User: A tyrosine stands out at this site on a MoaF-like domain-containing protein from Flammeovirgaceae, with the heavy-chain loops of an antibody Fv gathered around it.

The target sequence is: MNKKDLAGKTLVYAYDNGESYQLDFEEKLVKWTCIAGSAKGYSGTEIYDFAEVAPDILFVSWLEKSREVVSAVFNLNTMKVFCSYVYEMEKHQWEGKIISFSGR

The starting Fv is: VH: EVQLVESGGGLVQPGGSLRLSCAASGFDFDYGIMHWVRQAPGKGLEWVAGIYPQTGNSYYADSVKGRFTISADTSKNTAYLQMNSLRAEDTAVYYCARSLSIRVYYVEYWGQGTLVTVSS VL: DIQMTQSPSSLSASVGDRVTITCRASQDIDKYLAWYQQKPGKAPKLLISWASNLQSGVPSRFSGSGSGTDFTLTISSLQPEDFATYYCQQAKDILVTFGQGTKVEIK

In silico complex, binder last:
Amino acid sequence: MNKKDLAGKTLVYAYDNGESYQLDFEEKLVKWTCIAGSAKGYSGTEIYDFAEVAPDILFVSWLEKSREVVSAVFNLNTMKVFCSYVYEMEKHQWEGKIISFSGR
Amino acid sequence: EVQLVESGGGLVQPGGSLRLSCAASGFDFDYGIMHWVRQAPGKGLEWVAGIYPQTGNSYYADSVKGRFTISADTSKNTAYLQMNSLRAEDTAVYYCARSLSIRVYYVEYWGQGTLVTVSS
Amino acid sequence: DIQMTQSPSSLSASVGDRVTITCRASQDIDKYLAWYQQKPGKAPKLLISWASNLQSGVPSRFSGSGSGTDFTLTISSLQPEDFATYYCQQAKDILVTFGQGTKVEIK
Repeated sequence: MNKKDLAGKTLVYAYDNGESYQLDFEEKLVKWTCIAGSAKGYSGTEIYDFAEVAPDILFVSWLEKSREVVSAVFNLNTMKVFCSYVYEMEKHQWEGKIISFSGR
Repeated sequence: EVQLVESGGGLVQPGGSLRLSCAASGFDFDYGIMHWVRQAPGKGLEWVAGIYPQTGNSYYADSVKGRFTISADTSKNTAYLQMNSLRAEDTAVYYCARSLSIRVYYVEYWGQGTLVTVSS
Repeated sequence: DIQMTQSPSSLSASVGDRVTITCRASQDIDKYLAWYQQKPGKAPKLLISWASNLQSGVPSRFSGSGSGTDFTLTISSLQPEDFATYYCQQAKDILVTFGQGTKVEIK
């Protein structure tokens, strides 16, 4: 799977901390939307990097406007997500569950 | 350069209303959180309210809930605090403050403060 | 609400002294803890975020430590410009709360 194969797909996931997100992929851009938590309704569109690092294990990363780094591994075999969220020199490690991964 | 400039403070009678403004520059106004934090004379810091400018989602301290309304105008890069039903205990310096992240809630930038005095 | 309790509420110290201020959260806040310095008539200034990350321009004599519920701000060798009031703040909950403050005075 490459970015062309990812284009048009939607990924929904929820972290154990109560925040949930939807990713809408295009070939070059990803739109993220916070769908649960204090920032619910918040969204942004970012340039992203992607690799399928093993069968059905997706590594997705991007920068957000306040110099936040998001790096996430989505394991579609276990339906788990693991995220390293870096803001400034602060590394936050979050885990959660994949709710859905669907195409159009 | 980040700047937060408050205005609208002054003297008001108990039960009165006042609107504070905070003009912001030097960062993406739509991405992050705007706060109001107050400090009564000789007292500590008290968080009052916060808003996500992009969505309008807002949160309040119990001491002001139902009386104060935080808002933001993203076209003007300005946050507001509408204060109604003012009480003597609302007397404080009111700081506009900014968190740059939407996910981490510490305050990176502060304005100079504007004094609100609630007195007969 | 997450309550933040600082200790002591005030202290007297001399230039060159090591100063320690503690902050306790009413529940586990991981490392979502910030420290602020405020001088009279001025806005607070962020010193430390994420319990231990020094902000740009903050002297290296300032340090922070802790996680969970117990946190410490240390000034290794107090300078004349460090006489101020210090506040901790939890940054885990959108309903932000501050400690009551610690005033550091010249002896």

How do they meet?

Model: All structures and binding changes here are computed predictions, not measurements. HC and LC mark the antibody's heavy and light chains, each numbered sequentially.

That tyrosine is target Y42, and CDR-H2 covers it along with the loop around target S38. HC R103 in CDR-H3 pairs with target E64 and E68, while the LC lies against target E90 and H92. Each round is compared with the parent, the best design so far.

User: What comes of Y to E at position 31 and E to H at position 108, both in the HC?

Model: The pair is predicted to improve binding and becomes the parent. In CDR-H1, HC Y31 rests on target W32, S66 and E68 and hydrogen-bonds to E64 and E68. The glutamate instead bonds to target Y42 and touches K65, which loses its salt bridge with HC D28. In CDR-H3, HC H108 stays against target Y87 without the former hydrogen bond. Neither replacement can be credited alone.

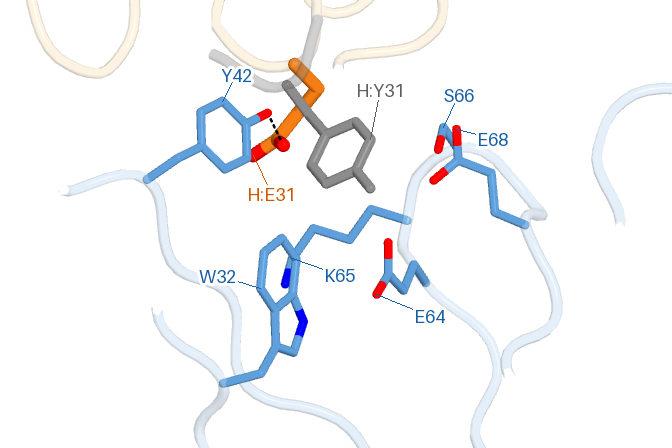
Y to E at HC position 31, with the old side chain gray, the new one orange, and target W32, Y42, E64, K65, S66 and E68 blue. Throughout, dashed lines are the polar contacts of just the one model drawn; the text follows the consensus of the predictions, so the two can differ.

User: And G to A at HC position 32?

Model: The modelled interaction is about unchanged, so the parent stays. This CDR-H1 glycine only grazes target Y42 in the parent, whereas alanine hydrogen-bonds to it through the backbone. A methyl group seems to fit without adding much.

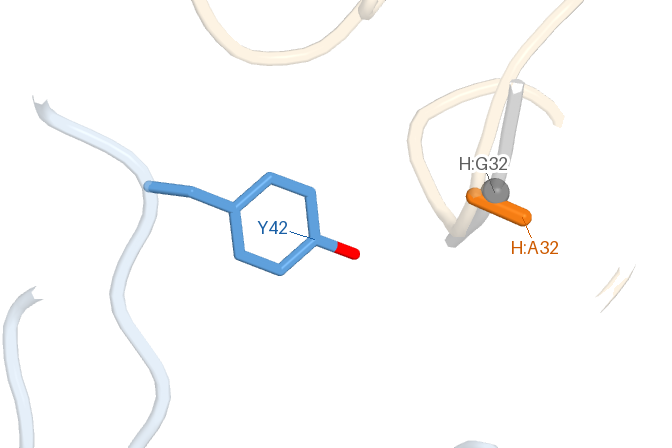
G to A at HC position 32, with target Y42.

User: What about E to R at HC position 31 with R to H at HC position 103?

Model: This is expected to reduce affinity and is dropped. HC R31 trades the bond to target Y42 for a salt bridge with E46. HC H103 still touches target Y21, Y85 and W94, but the salt bridges to E64 and E68 vanish. Short, mostly neutral histidine probably suits those acids poorly, though either replacement could contribute.

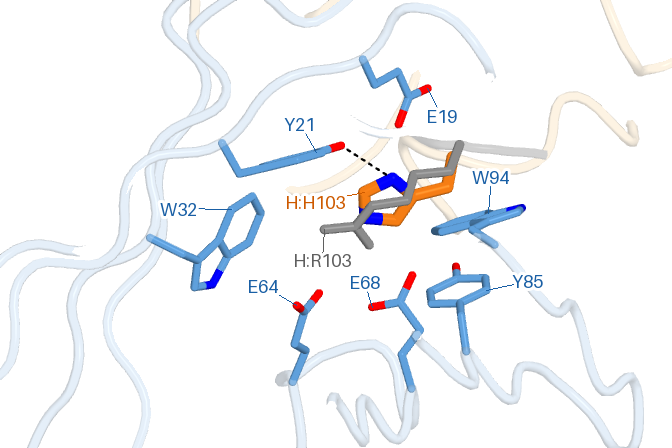
R to H at HC position 103, with target residues including Y21, E64, E68, Y85 and W94.

User: How do L to G at position 100 and Y to D at position 106 fare in the HC?

Model: They are far inferior by the score, and the parent stands. The antibody adopts a different pose: HC G100 brushes target E19 and S38 where leucine brushes S66 and Y87, and HC D106 bonds to target Y42 where tyrosine bonds to E90. Glycine may loosen CDR-H3, and aspartate may be repelled by target E90.

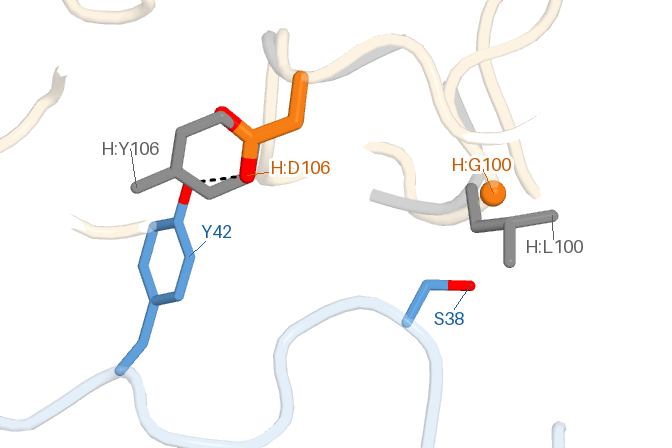
L to G at HC position 100 and Y to D at HC position 106, with target S38 and Y42 and the old binder laid onto the new pose.

User: Take Y to M at HC position 52 with Y to F at HC position 59.

Model: The pair is predicted to be tolerated, without displacing the parent. Both CDR-H2 positions lose their hydrogen bonds to target S38. However, HC M52 still lies against target A39 and Y42, and HC F59 against S38, suggesting that nonpolar contact matters more here than the hydroxyls.

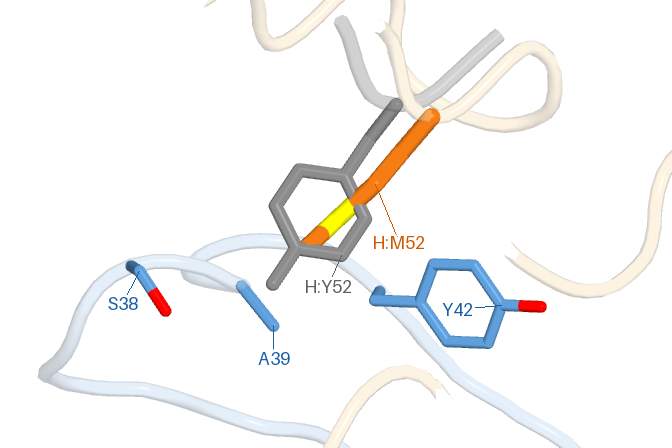
Y to M at HC position 52, with target S38, A39 and Y42.

User: What does Y to F at HC position 106 do?

Model: The modelled interaction gets stronger, giving a new parent. The tyrosine hydrogen-bonds to target E90, while phenylalanine only skims Y87 and E88. LC S49 and N53 also lose bonds, but new packing appears between HC I102 and target A39, HC V104 and Y87, and HC H108 and E88. Removing the hydroxyl may let CDR-H3 settle more closely.

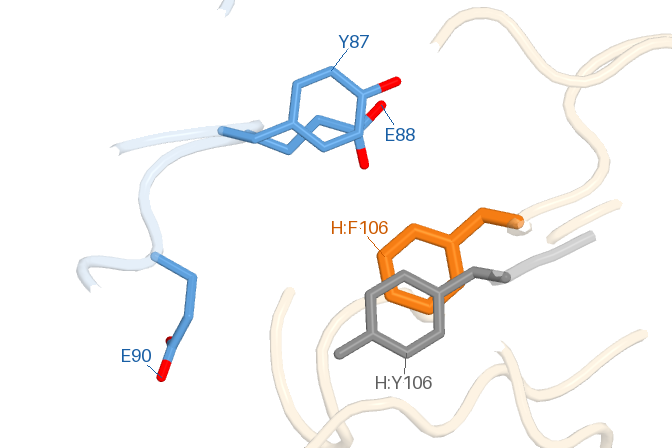
Y to F at HC position 106, with target Y87, E88 and E90.

User: And Y to S at HC position 52 with Y to L at LC position 32?

Model: Together they are predicted to be very damaging and are discarded. In the parent, HC Y52 covers target S38, A39 and Y42, and LC Y32 in CDR-L1 touches H92. The variant cannot be placed reliably, so lost aromatic packing is only a plausible explanation.

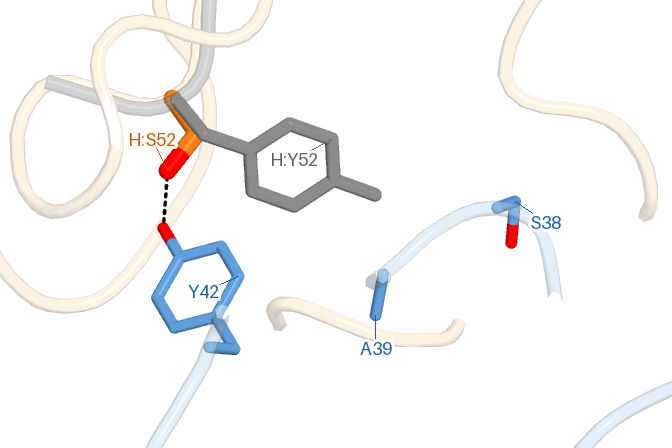
Y to S at HC position 52, with target S38, A39 and Y42.

User: What about I to V at HC position 102 with I to F at LC position 94?

Model: This round is expected to enhance affinity, and both replacements carry forward. HC V102 keeps target Y42 but gives up isoleucine's contacts with W32 and A39. LC F94 in CDR-L3 sits against target S38, as its predecessor does. Elsewhere, HC R103 gains packing on target E19 and LC Q55 bonds to E88, while HC E31 loses its bond to Y42. The benefit may lie in this rearrangement, with neither replacement isolated.

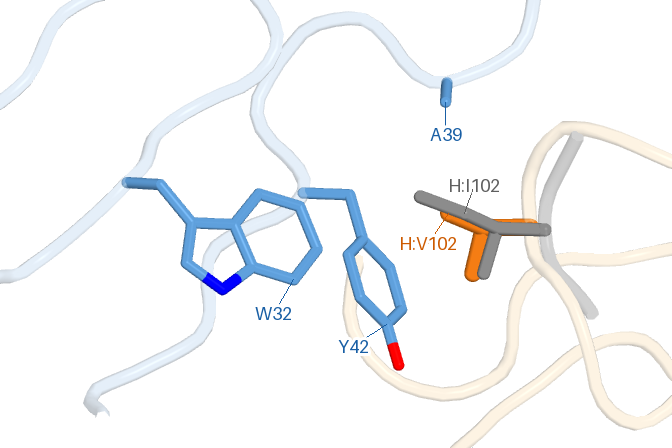
I to V at HC position 102, with target W32, A39 and Y42.

User: How does Y to T at HC position 105 turn out?

Model: It is predicted to impair binding severely, so tyrosine stays. This CDR-H3 residue hydrogen-bonds to target S38, whereas threonine makes no lasting contact. Its hydroxyl probably sits too close to the backbone to span the gap. HC R103 also loses packing against target E19 and Y21.

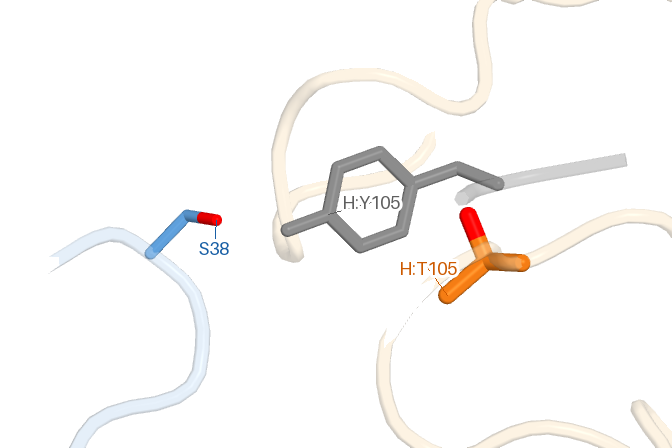
Y to T at HC position 105, with target S38.

User: And Y to H at HC position 52?

Model: The modelled interaction gets much weaker, and the parent is kept. Histidine touches target Y42 but not S38 or A39, and HC N57 and Y59 lose their bonds to that loop's backbone. The smaller, polar ring may leave CDR-H2 poorly supported.

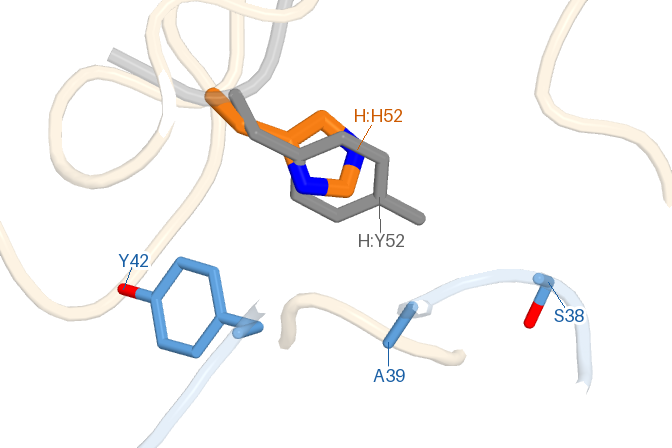
Y to H at HC position 52, with target S38, A39 and Y42.

User: What about Y to Q at HC position 52?

Model: Glutamine is inferior by the score, though less so than histidine, and is not kept. It also leaves target S38 and A39, while staying on Y42 and bonding to the S43 backbone. HC Q54 loses its own contacts with target Y42 and S43, so the new bond may merely replace an existing one.

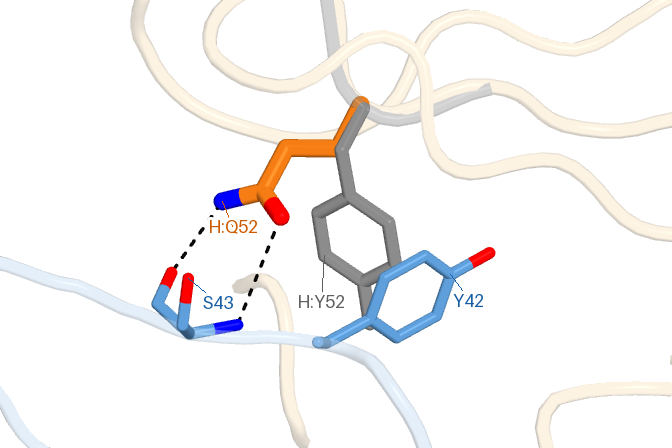
Y to Q at HC position 52, with target Y42 and S43 and the old binder laid onto the new pose.

User: What follows from K to E at LC position 31?

Model: It is expected to reduce affinity sharply, so lysine remains. In CDR-L1, LC K31 forms a salt bridge with target E90, while glutamate only grazes H92. Reversing the charge probably turns attraction into repulsion along this acidic edge.

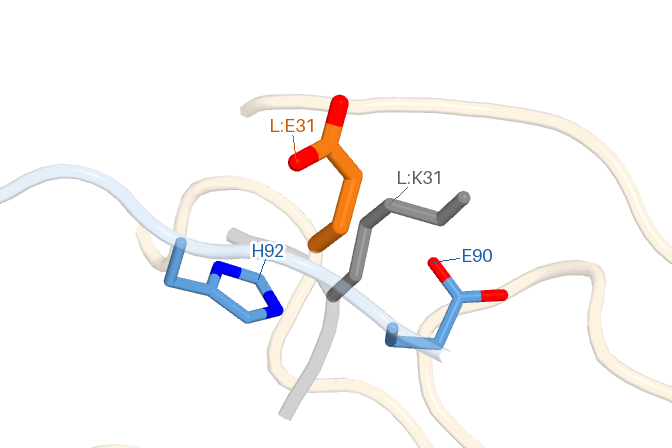
K to E at LC position 31, with target E90 and H92.

User: And Y to R at HC position 59?

Model: Arginine is predicted to be highly damaging and is dropped. The tyrosine lies against target S38 and bonds to its backbone, but arginine finds no stable partner, and HC Y52 loses hold of S38 too. Since phenylalanine is tolerated in an earlier pair, the ring is probably what counts.

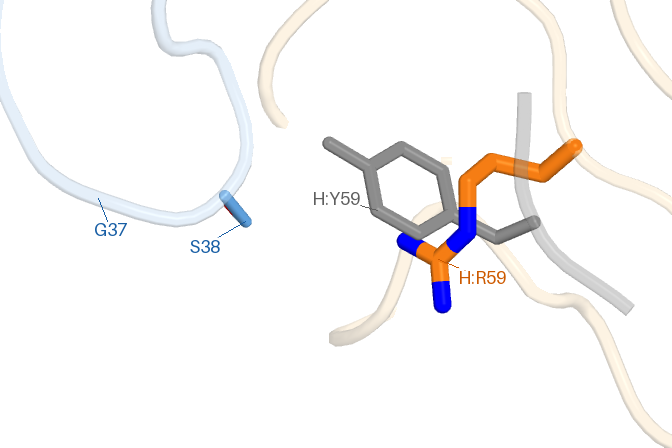
Y to R at HC position 59, with target G37 and S38.

User: How about V to I at HC position 102 with N to R at LC position 53?

Model: By the score the pair is far inferior, leaving the parent in place. HC I102 regains target W32. LC R53 in CDR-L2 keeps asparagine's bond to the target E88 backbone, adding contacts with M89 and a salt bridge to E90. Meanwhile, HC G32 and N57 lose bonds to target Y42 and S38. The local gains do not explain the result.

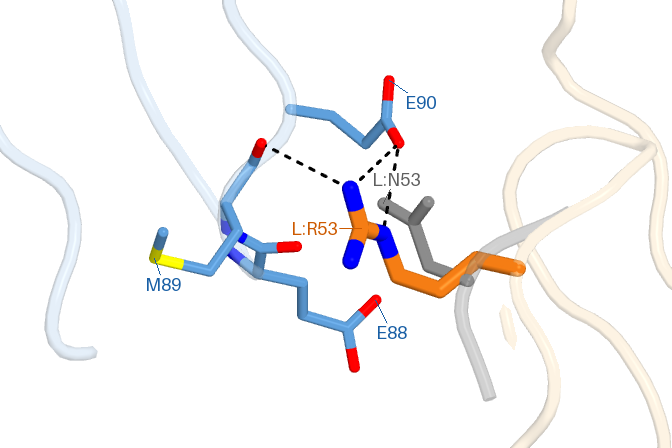
N to R at LC position 53, with target E88, M89 and E90.

User: What does Y to W at HC position 52 give?

Model: Tryptophan is predicted to impair binding greatly and is set aside. It covers target S38, A39 and Y42 as tyrosine does, without the hydrogen bond to S38. The tolerated methionine lacks that bond too, so bulk is the likelier problem. Consistent with crowding, HC N57 and Y59 each lose a contact with target S38.

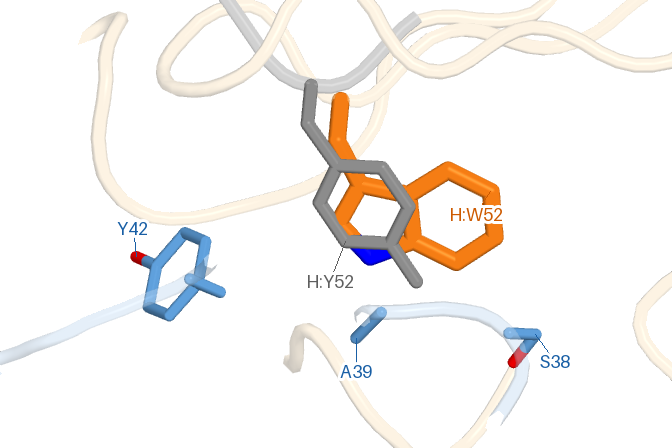
Y to W at HC position 52, with target S38, A39 and Y42.

User: And T to Y at HC position 55?

Model: The modelled interaction becomes far weaker, so threonine stays. It fits against target G41 and Y42, whereas tyrosine rests on S43 in a shifted pose, and HC Y52 comes away from target S38. The ring may be too large for this part of CDR-H2.

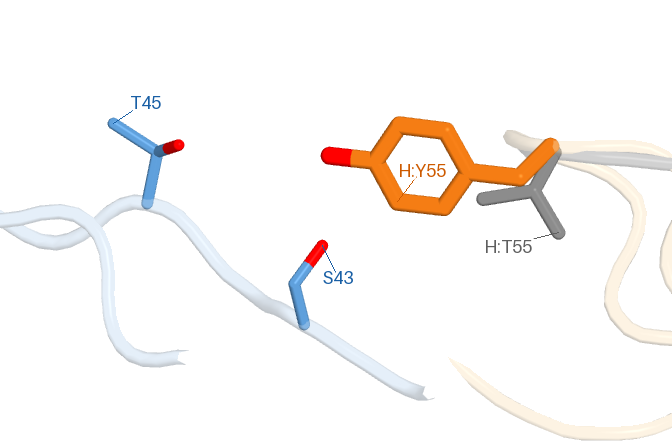
T to Y at HC position 55, with target S43 and T45 and the old binder laid onto the new pose.

User: What about R to G at HC position 103?

Model: Glycine is expected to reduce affinity greatly and is not adopted. The arginine forms salt bridges with target E19, E64 and E68, hydrogen-bonds to Y21 and lies against Y85. Glycine can supply neither charge nor reach, which probably explains the result, although the variant has no dependable pose to inspect.

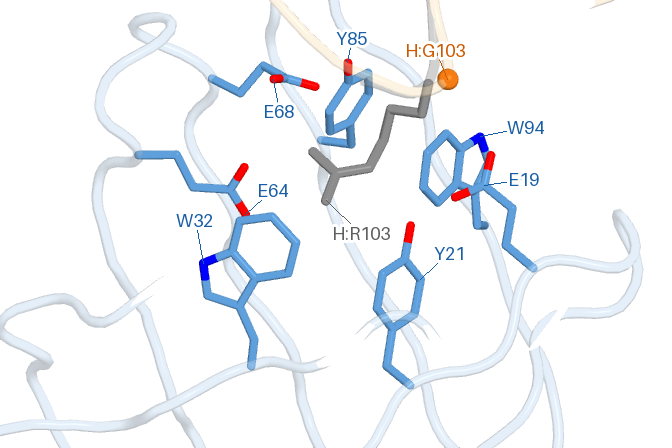
R to G at HC position 103, laid onto the parent's pose, with target residues including E19, Y21, E64, E68 and Y85.

User: Which design is best overall?

Model: It carries HC E31, V102, F106 and H108 with LC F94. It is far superior to the start by the score, and its interface is confidently predicted.

Its sequence is: VH: EVQLVESGGGLVQPGGSLRLSCAASGFDFDEGIMHWVRQAPGKGLEWVAGIYPQTGNSYYADSVKGRFTISADTSKNTAYLQMNSLRAEDTAVYYCARSLSVRVYFVHYWGQGTLVTVSS VL: DIQMTQSPSSLSASVGDRVTITCRASQDIDKYLAWYQQKPGKAPKLLISWASNLQSGVPSRFSGSGSGTDFTLTISSLQPEDFATYYCQQAKDFLVTFGQGTKVEIK

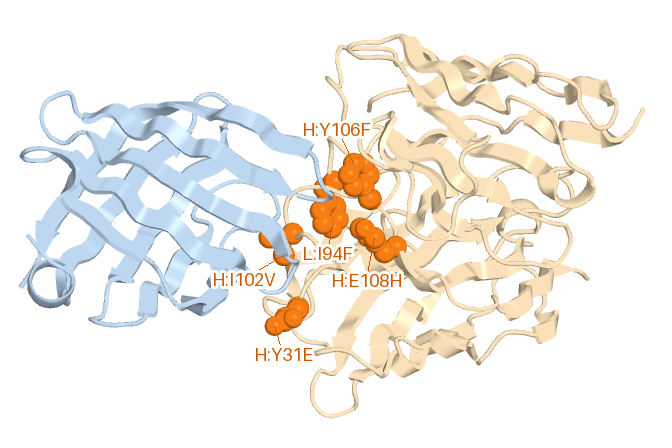
The whole final complex, with the target pale blue, the binder pale orange and side chains that differ from the start as orange spheres.

User: So what does this target want from a binder?

Model: The predictions favor a long, positive side chain at HC 103, among target E19, E64 and E68, and lysine at LC 31 opposite E90. Around target S38 to Y42, they favor tyrosine at HC 52, with methionine a possible substitute, a compact residue at HC 55, an aromatic ring at HC 59 and tyrosine's reach at HC 105. Near target Y87 and E88, where LC W50 also packs, they prefer phenylalanine to tyrosine at HC 106. HC E31 with H108, and HC V102 with LC F94, are supported only as pairs.

They argue against shortening HC 103 or 105, placing an acid at LC 31, adding bulk at HC 52 or 55, and putting smaller polar residues at HC 52. A new salt bridge alone does not ensure better predicted binding, and the favored designs keep CDR-H2 seated against target S38 and Y42.